# Designing a minibinder against a Weissella DNA helicase

Our target is a DNA helicase from Weissella, or possibly just one domain of it. The site we are looking at is largely helical, running from Lys47 to Asn59 and offering the hydrophobic side chains of Leu53, Met54, Leu56 and Val57. Beside it lie loop residues, Asp60 to Ala62 and Glu85 to Asp88, several of them acidic.

Every structure and outcome here comes from computation, and none has been confirmed by experiment.

Here is the target: MQLTQTYRSTQQITDYSKAILINGAQIDAFEREGDKPVVKILPSQDKMVEATLMQLVANDEADETTAIITKTLADAEVAYEALRERADVTIIRTENQRLVPGTIIVPAYLAKGLEFDAVIMWDASEGVYHGDDERQLVYTIASRAMHQLTVLAVTSLTPLLAEVDERLYEKG

And here is our starting binder, 75 residues long: NSHRLYRLFRMFFRILDGLIRDGDYREAYEFLINFLEKLRRRARRFDDEEYERYRDIYDELLRLAEELEEIIRRQ

The predicted pose of the binder on its target:
Amino acid sequence: MQLTQTYRSTQQITDYSKAILINGAQIDAFEREGDKPVVKILPSQDKMVEATLMQLVANDEADETTAIITKTLADAEVAYEALRERADVTIIRTENQRLVPGTIIVPAYLAKGLEFDAVIMWDASEGVYHGDDERQLVYTIASRAMHQLTVLAVTSLTPLLAEVDERLYEKG
Amino acid sequence: NSHRLYRLFRMFFRILDGLIRDGDYREAYEFLINFLEKLRRRARRFDDEEYERYRDIYDELLRLAEELEEIIRRQ
């Protein structure tokens, strides 16, 4: 309880993340202030790749980590192939891989229980995340971010995030 | 660490060049202005070699920002 309490995410990221869950109001963070999550809807995958690269430049800080989190391992492979020749990225494919400083690409199921200085939620598009049974998954991805959360979607944002109060994030 | 700074510059310039080639001048300008602010924050911790490199690049980036602003104004 109070003796083991640690802060992990900013108030803004916590408020955004709990808004994803139905009945998430019981998730409280007495956390430090920070920037709101940024949500960008891009017209194509190429533009999403470009936005990702721009965000990697913005996130580049000494001794800080950025995770590009995808829904599936197959999606992580797509992201890796799109980014590998333009940025220094490491793809995580198994639980046994060591996390390194810098930027990693990781599917959501391997990101559980981990936290990163910055998270880029890759392809948070309607065609990717669309069922109510995926709310917990989307929450899990968003709540991996400690300082900075960027949500990128192609064409249209998943309904699971589109319903979040617009006051809780910035449009990029 | 000067290797990290040079990699950051390389990645930044590749992105900026791409935006300009695509005609995305407003996005390029915003990206550039944000990068300049990031560099100013980091410059307080640069060693002498990093600071000399930063100073040279900073002037080039200011000129680019002026050029982009002019292009945007004419559209």

The binder meets the site with two helices. The first lays Leu8, Met11, Phe12, Ile15 and Leu19 against the target, with Arg4 and Arg7 forming salt bridges. The second contributes Glu27, Phe31 and Phe35, followed by Lys38, Arg41 and Arg42 at the target's Asp60 and Glu61. We compare each candidate with the working design, meaning the best one so far.

## p.Leu8His

For the p.Leu8His variant, predicted binding to the target deteriorates sharply. The binder's Leu8 packs against the target's Val57 and Asp60, and with histidine we get no reliable bound structure. A flat, polar ring is presumably a poor substitute for leucine against a valine. We keep leucine.

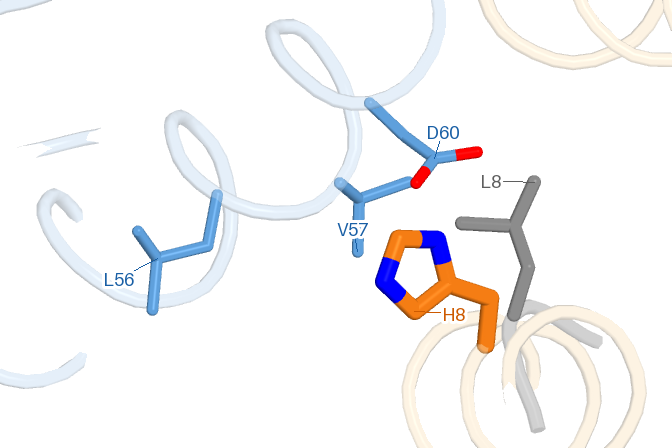
Here is p.Leu8His near Leu56, Val57 and Asp60, with the old side chain in gray, the new in orange and target residues in blue. Here and below, any dashes link polar atoms that lie close in one sampled model; only those that persist from model to model count as bonds in the text.

## p.Phe31Met

We next examine p.Phe31Met, and the computed result is a large loss relative to the working design. Phe31 rests on the target's Met54 and Val57, whereas the methionine variant cannot be placed with confidence. Methionine is hydrophobic too, so what we miss may be the ring's broad, rigid surface. Phenylalanine stays.

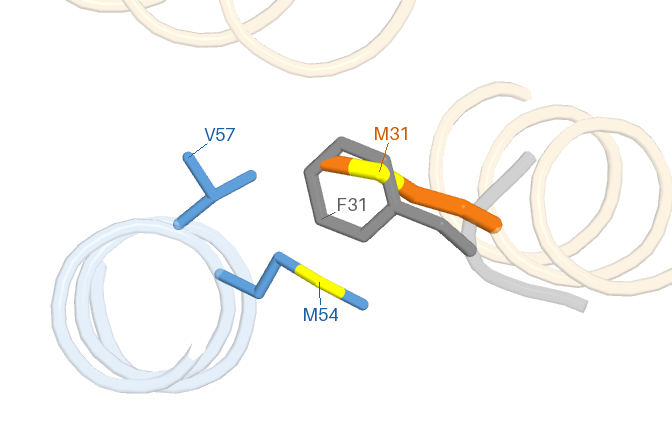
The p.Phe31Met edit is shown with the target's Met54 and Val57.

## p.Leu8Met

On this prediction, p.Leu8Met would make binding weaker. The loss is plain, though smaller than with histidine, and again no dependable pose emerges. Methionine may preserve some of the nonpolar character suited to Val57 while lacking leucine's branched shape. We set it aside.

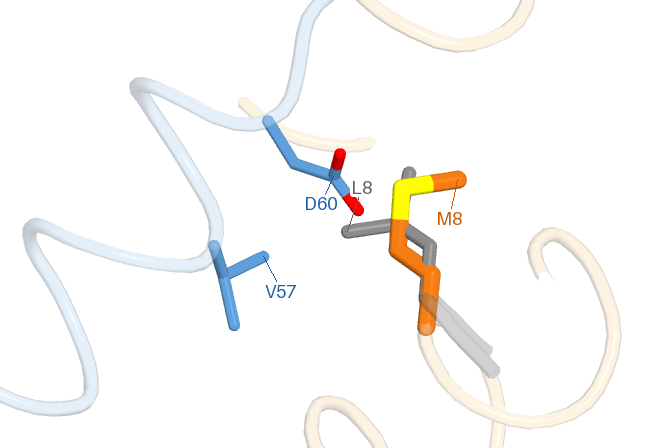
We see p.Leu8Met beside the target's Val57 and Asp60.

## p.Arg42Gln

When p.Arg42Gln is applied, the modelled binding strengthens. Arg42 forms a salt bridge with the target's Asp60, hydrogen-bonds to its backbone and packs against Glu61. Glutamine keeps the backbone bond, gives up the salt bridge and the packing, and hydrogen-bonds to Glu61. Meanwhile, the binder's Arg4 settles against the target's Ala62.

Why might dropping a charge help beside an acidic loop? With Lys38 and Arg41 already there, a shorter, neutral amide may relieve crowding among positive charges. This becomes our working design.

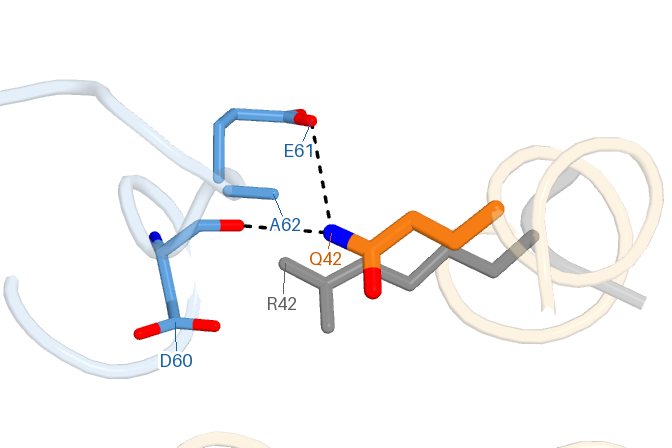
This view shows p.Arg42Gln with the target's Asp60, Glu61 and Ala62.

## p.Met11Leu

With p.Met11Leu, the binder is expected to hold the target about as well as before. Met11 reaches the target's Leu56, Val57 and Ala87, while the shorter leucine touches only Val57. The extra reach appears to add little, but with no gain we retain methionine.

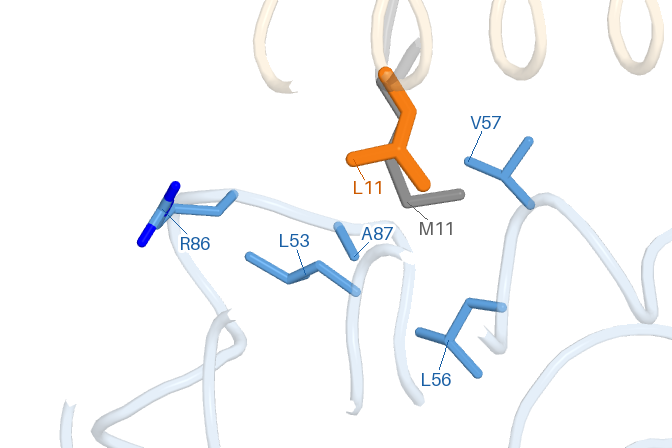
The p.Met11Leu edit appears among the target's Leu53, Leu56, Val57, Arg86 and Ala87.

## p.Ile15Asn

For the p.Ile15Asn variant, computed binding falls steeply. Ile15 sits on the target's Leu53 and Met54, and asparagine leaves us without a trustworthy complex. Burying an amide against those side chains would cost it its water without supplying good hydrogen-bond partners, which likely explains the loss. We discard the edit.

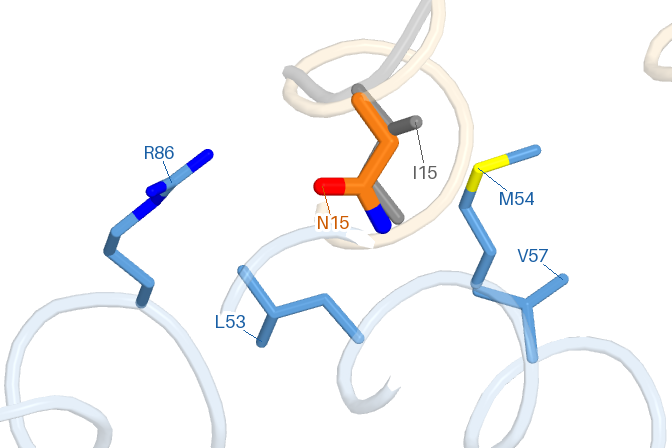
The p.Ile15Asn variant is overlaid on the working design's pose, near the target's Leu53, Met54, Val57 and Arg86.

## p.Leu8Phe

Turning to p.Leu8Phe, we find a large predicted loss against the working design. Leucine's packing on the target's Val57 and Asp60 gives way to an uncertain pose. Phenylalanine is amply hydrophobic, so its bulk or flatness is the likelier problem. Leucine remains.

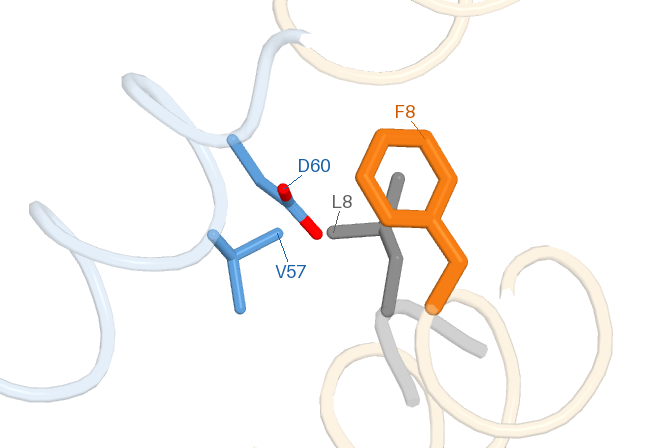
Here p.Leu8Phe is drawn with the target's Val57 and Asp60.

## p.Lys38Arg

On this prediction, p.Lys38Arg would make binding far weaker. Lys38 hydrogen-bonds to the backbone of the target's Ala58 and Asp60, leans on Asp60 and forms a salt bridge with Glu61. Arginine keeps the charge, yet yields no convincing pose. My reading is that lysine's compact ammonium tip fits this arrangement of oxygens in a way that a broad guanidinium group cannot. We keep lysine.

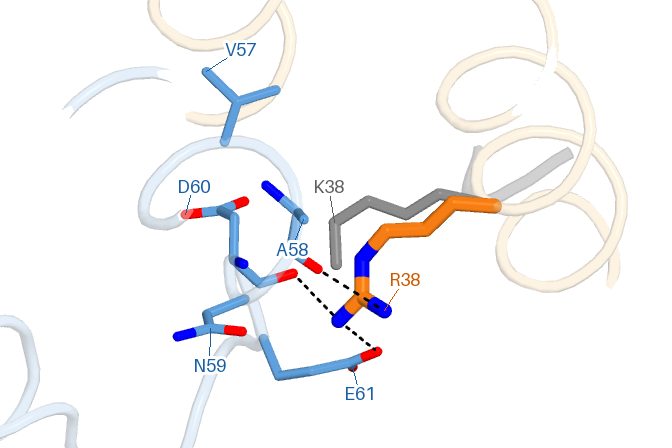
We see p.Lys38Arg alongside the target's Val57 through Glu61.

## p.Leu8Phe/p.Phe31Leu

When p.Leu8Phe/p.Phe31Leu is applied, binding should weaken greatly, according to the prediction. Both original residues touch the target's Val57, with Leu8 also on Asp60 and Phe31 on Met54. After the swap, the binder has no reliable placement. Since p.Leu8Phe alone is already very damaging, we cannot judge p.Phe31Leu separately, except to say that it offers no rescue. Neither edit goes forward.

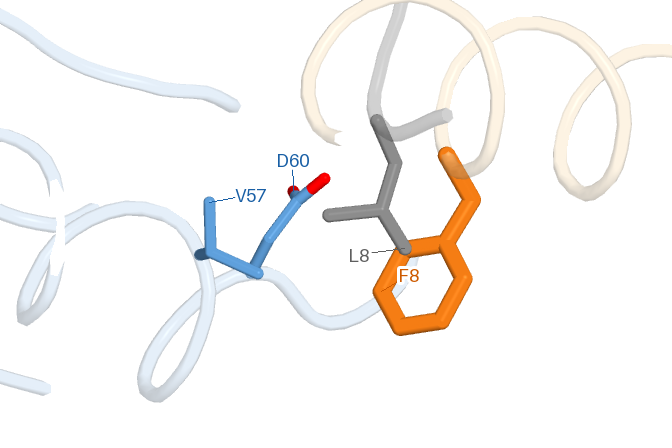
The p.Leu8Phe edit from this pair is shown with the target's Val57 and Asp60.

## p.Leu8Lys

With p.Leu8Lys, the binder is predicted to bind much less avidly. You might imagine lysine pairing with the target's Asp60, but no credible pose appears. Leucine also covers Val57, where a charge would be unwelcome. Taken with histidine, methionine and phenylalanine, this suggests that position 8 needs both leucine's hydrophobicity and its shape, so it stays.

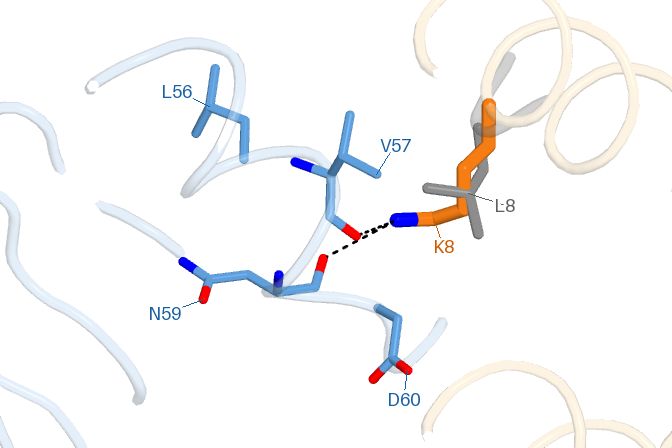
This is p.Leu8Lys near the target's Leu56, Val57, Asn59 and Asp60.

## p.Glu27Ala

For the p.Glu27Ala variant, predicted binding persists essentially unchanged. Glu27 lies against the target's Met54, and alanine makes no lasting contact. That bit of packing seems dispensable, perhaps because other binder residues also cover Met54. The working design stands.

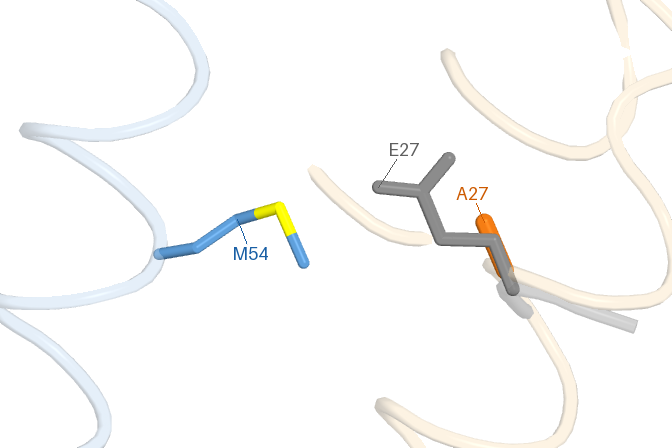
The p.Glu27Ala edit is drawn with the target's Met54.

## p.Glu27Gln

We examine p.Glu27Gln, and the computed result is rough parity with the working design. Glutamine rests on the target's Met54 as glutamate does, but without the charge. Together with alanine, it suggests that neither charge nor length matters much here. We leave glutamate in place.

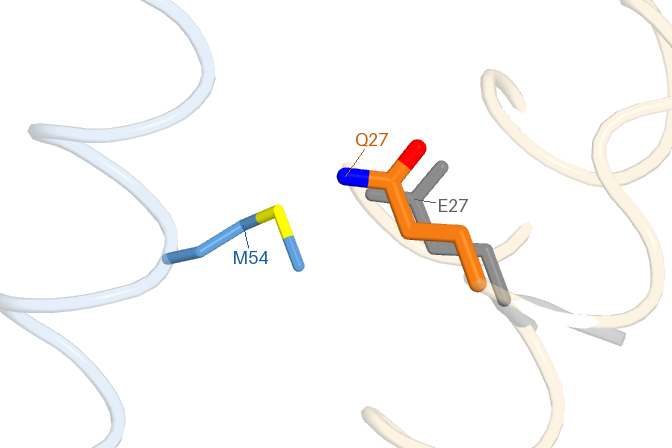
Here we have p.Glu27Gln beside the target's Met54.

## p.Ile15Leu/p.Asp24Glu

On this prediction, p.Ile15Leu/p.Asp24Glu would make binding stronger. Leu15 packs on the target's Leu53 and Met54, just as isoleucine does. The binder's loop residue Asp24 pairs with the target's Lys47 in the starting design, but has no persistent contact by now, and neither does Glu24. Elsewhere, the binder's Arg14 loses a hydrogen bond to the backbone of the target's Glu85.

These contacts do not explain the gain. Leucine keeps position 15 hydrophobic and generally suits a helix better than isoleucine, but we cannot credit either edit alone. We carry both forward.

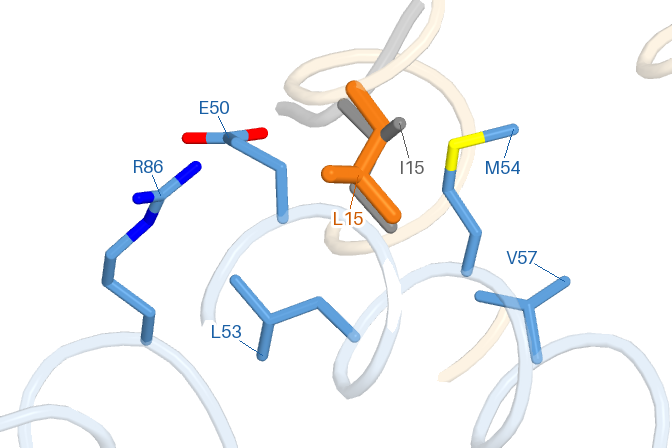
The p.Ile15Leu edit from this pair appears with the target's Glu50, Leu53, Met54, Val57 and Arg86.

## p.Phe9Tyr

When p.Phe9Tyr is applied, we expect binding to strengthen. Neither ring at this position on the first helix makes sustained contact with the target. Elsewhere, the binder's Leu19 regains its starting contact with the target's Met54, while Lys38 stops packing on Asp60. The added hydroxyl may act indirectly, by shifting how the helices sit, though the contacts do not settle the cause. Tyrosine joins the working design.

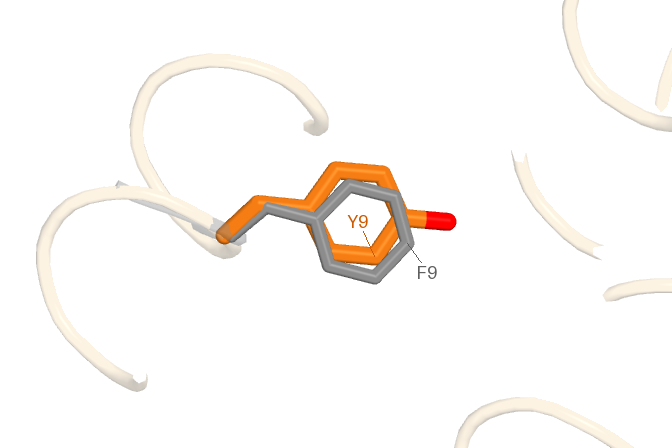
The p.Phe9Tyr edit is shown with no target residue near enough to draw.

## p.Met11Leu/p.Gly18Lys

With p.Met11Leu/p.Gly18Lys, the modelled binder holds the target about as before. Met11 now touches the target's Leu53, Leu56, Val57 and Ala87, and leucine retains only Leu53 and Val57. Gly18 has no stable contact, whereas Lys18 lies against the target's Glu50 and forms a salt bridge with it. Since p.Met11Leu was neutral earlier, this bridge probably adds little, perhaps because water competes for it. We adopt neither edit.

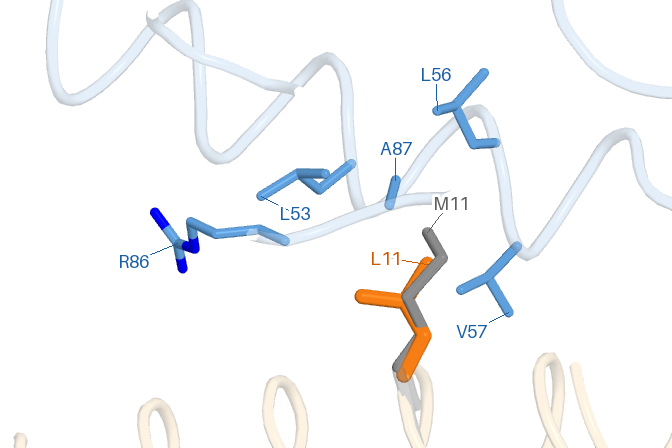
The p.Met11Leu edit from this pair is shown among the target's Leu53, Leu56, Val57, Arg86 and Ala87.

## What this target wants

Our best design carries p.Phe9Tyr/p.Ile15Leu/p.Asp24Glu/p.Arg42Gln. It is predicted to bind far better than the start, with a confidently modelled interface.

Here is its sequence: NSHRLYRLYRMFFRLLDGLIRDGEYREAYEFLINFLEKLRRQARRFDDEEYERYRDIYDELLRLAEELEEIIRRQ

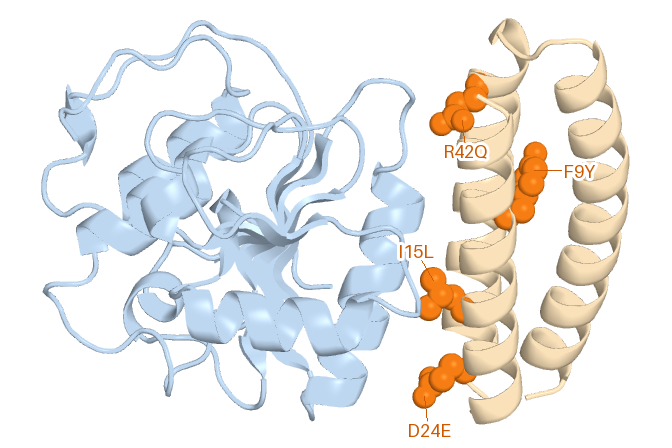
The whole final complex has the target in pale blue, the binder in pale orange and the side chains that differ from the start as orange spheres.

The predictions favor a closely fitted hydrophobic face over the target's Leu53, Met54 and Val57. On the binder, that means leucine at 8, phenylalanine at 31 and a branched nonpolar side chain at 15. Phe12, Leu19 and Phe35 complete that face, though we have not varied them. Position 11 accepts methionine or leucine, and position 27 is forgiving.

At the target's Asp60 and Glu61, the predictions favor lysine at binder position 38 and a neutral glutamine at 42, whose bond to the Asp60 backbone survives in the final model. The untested Arg4, Arg7 and Arg41 pair with the target's Asp60, Asp88 and Glu61, respectively. Away from direct contact, Tyr9 is favored, while Glu24 is supported only together with Leu15.

What the predictions tell us to avoid is polar side chains at 8 or 15, a ring at 8, methionine at 8 or 31, and arginine at 38. An added salt bridge is no guarantee of a gain, and even a conservative edit can spoil the fit.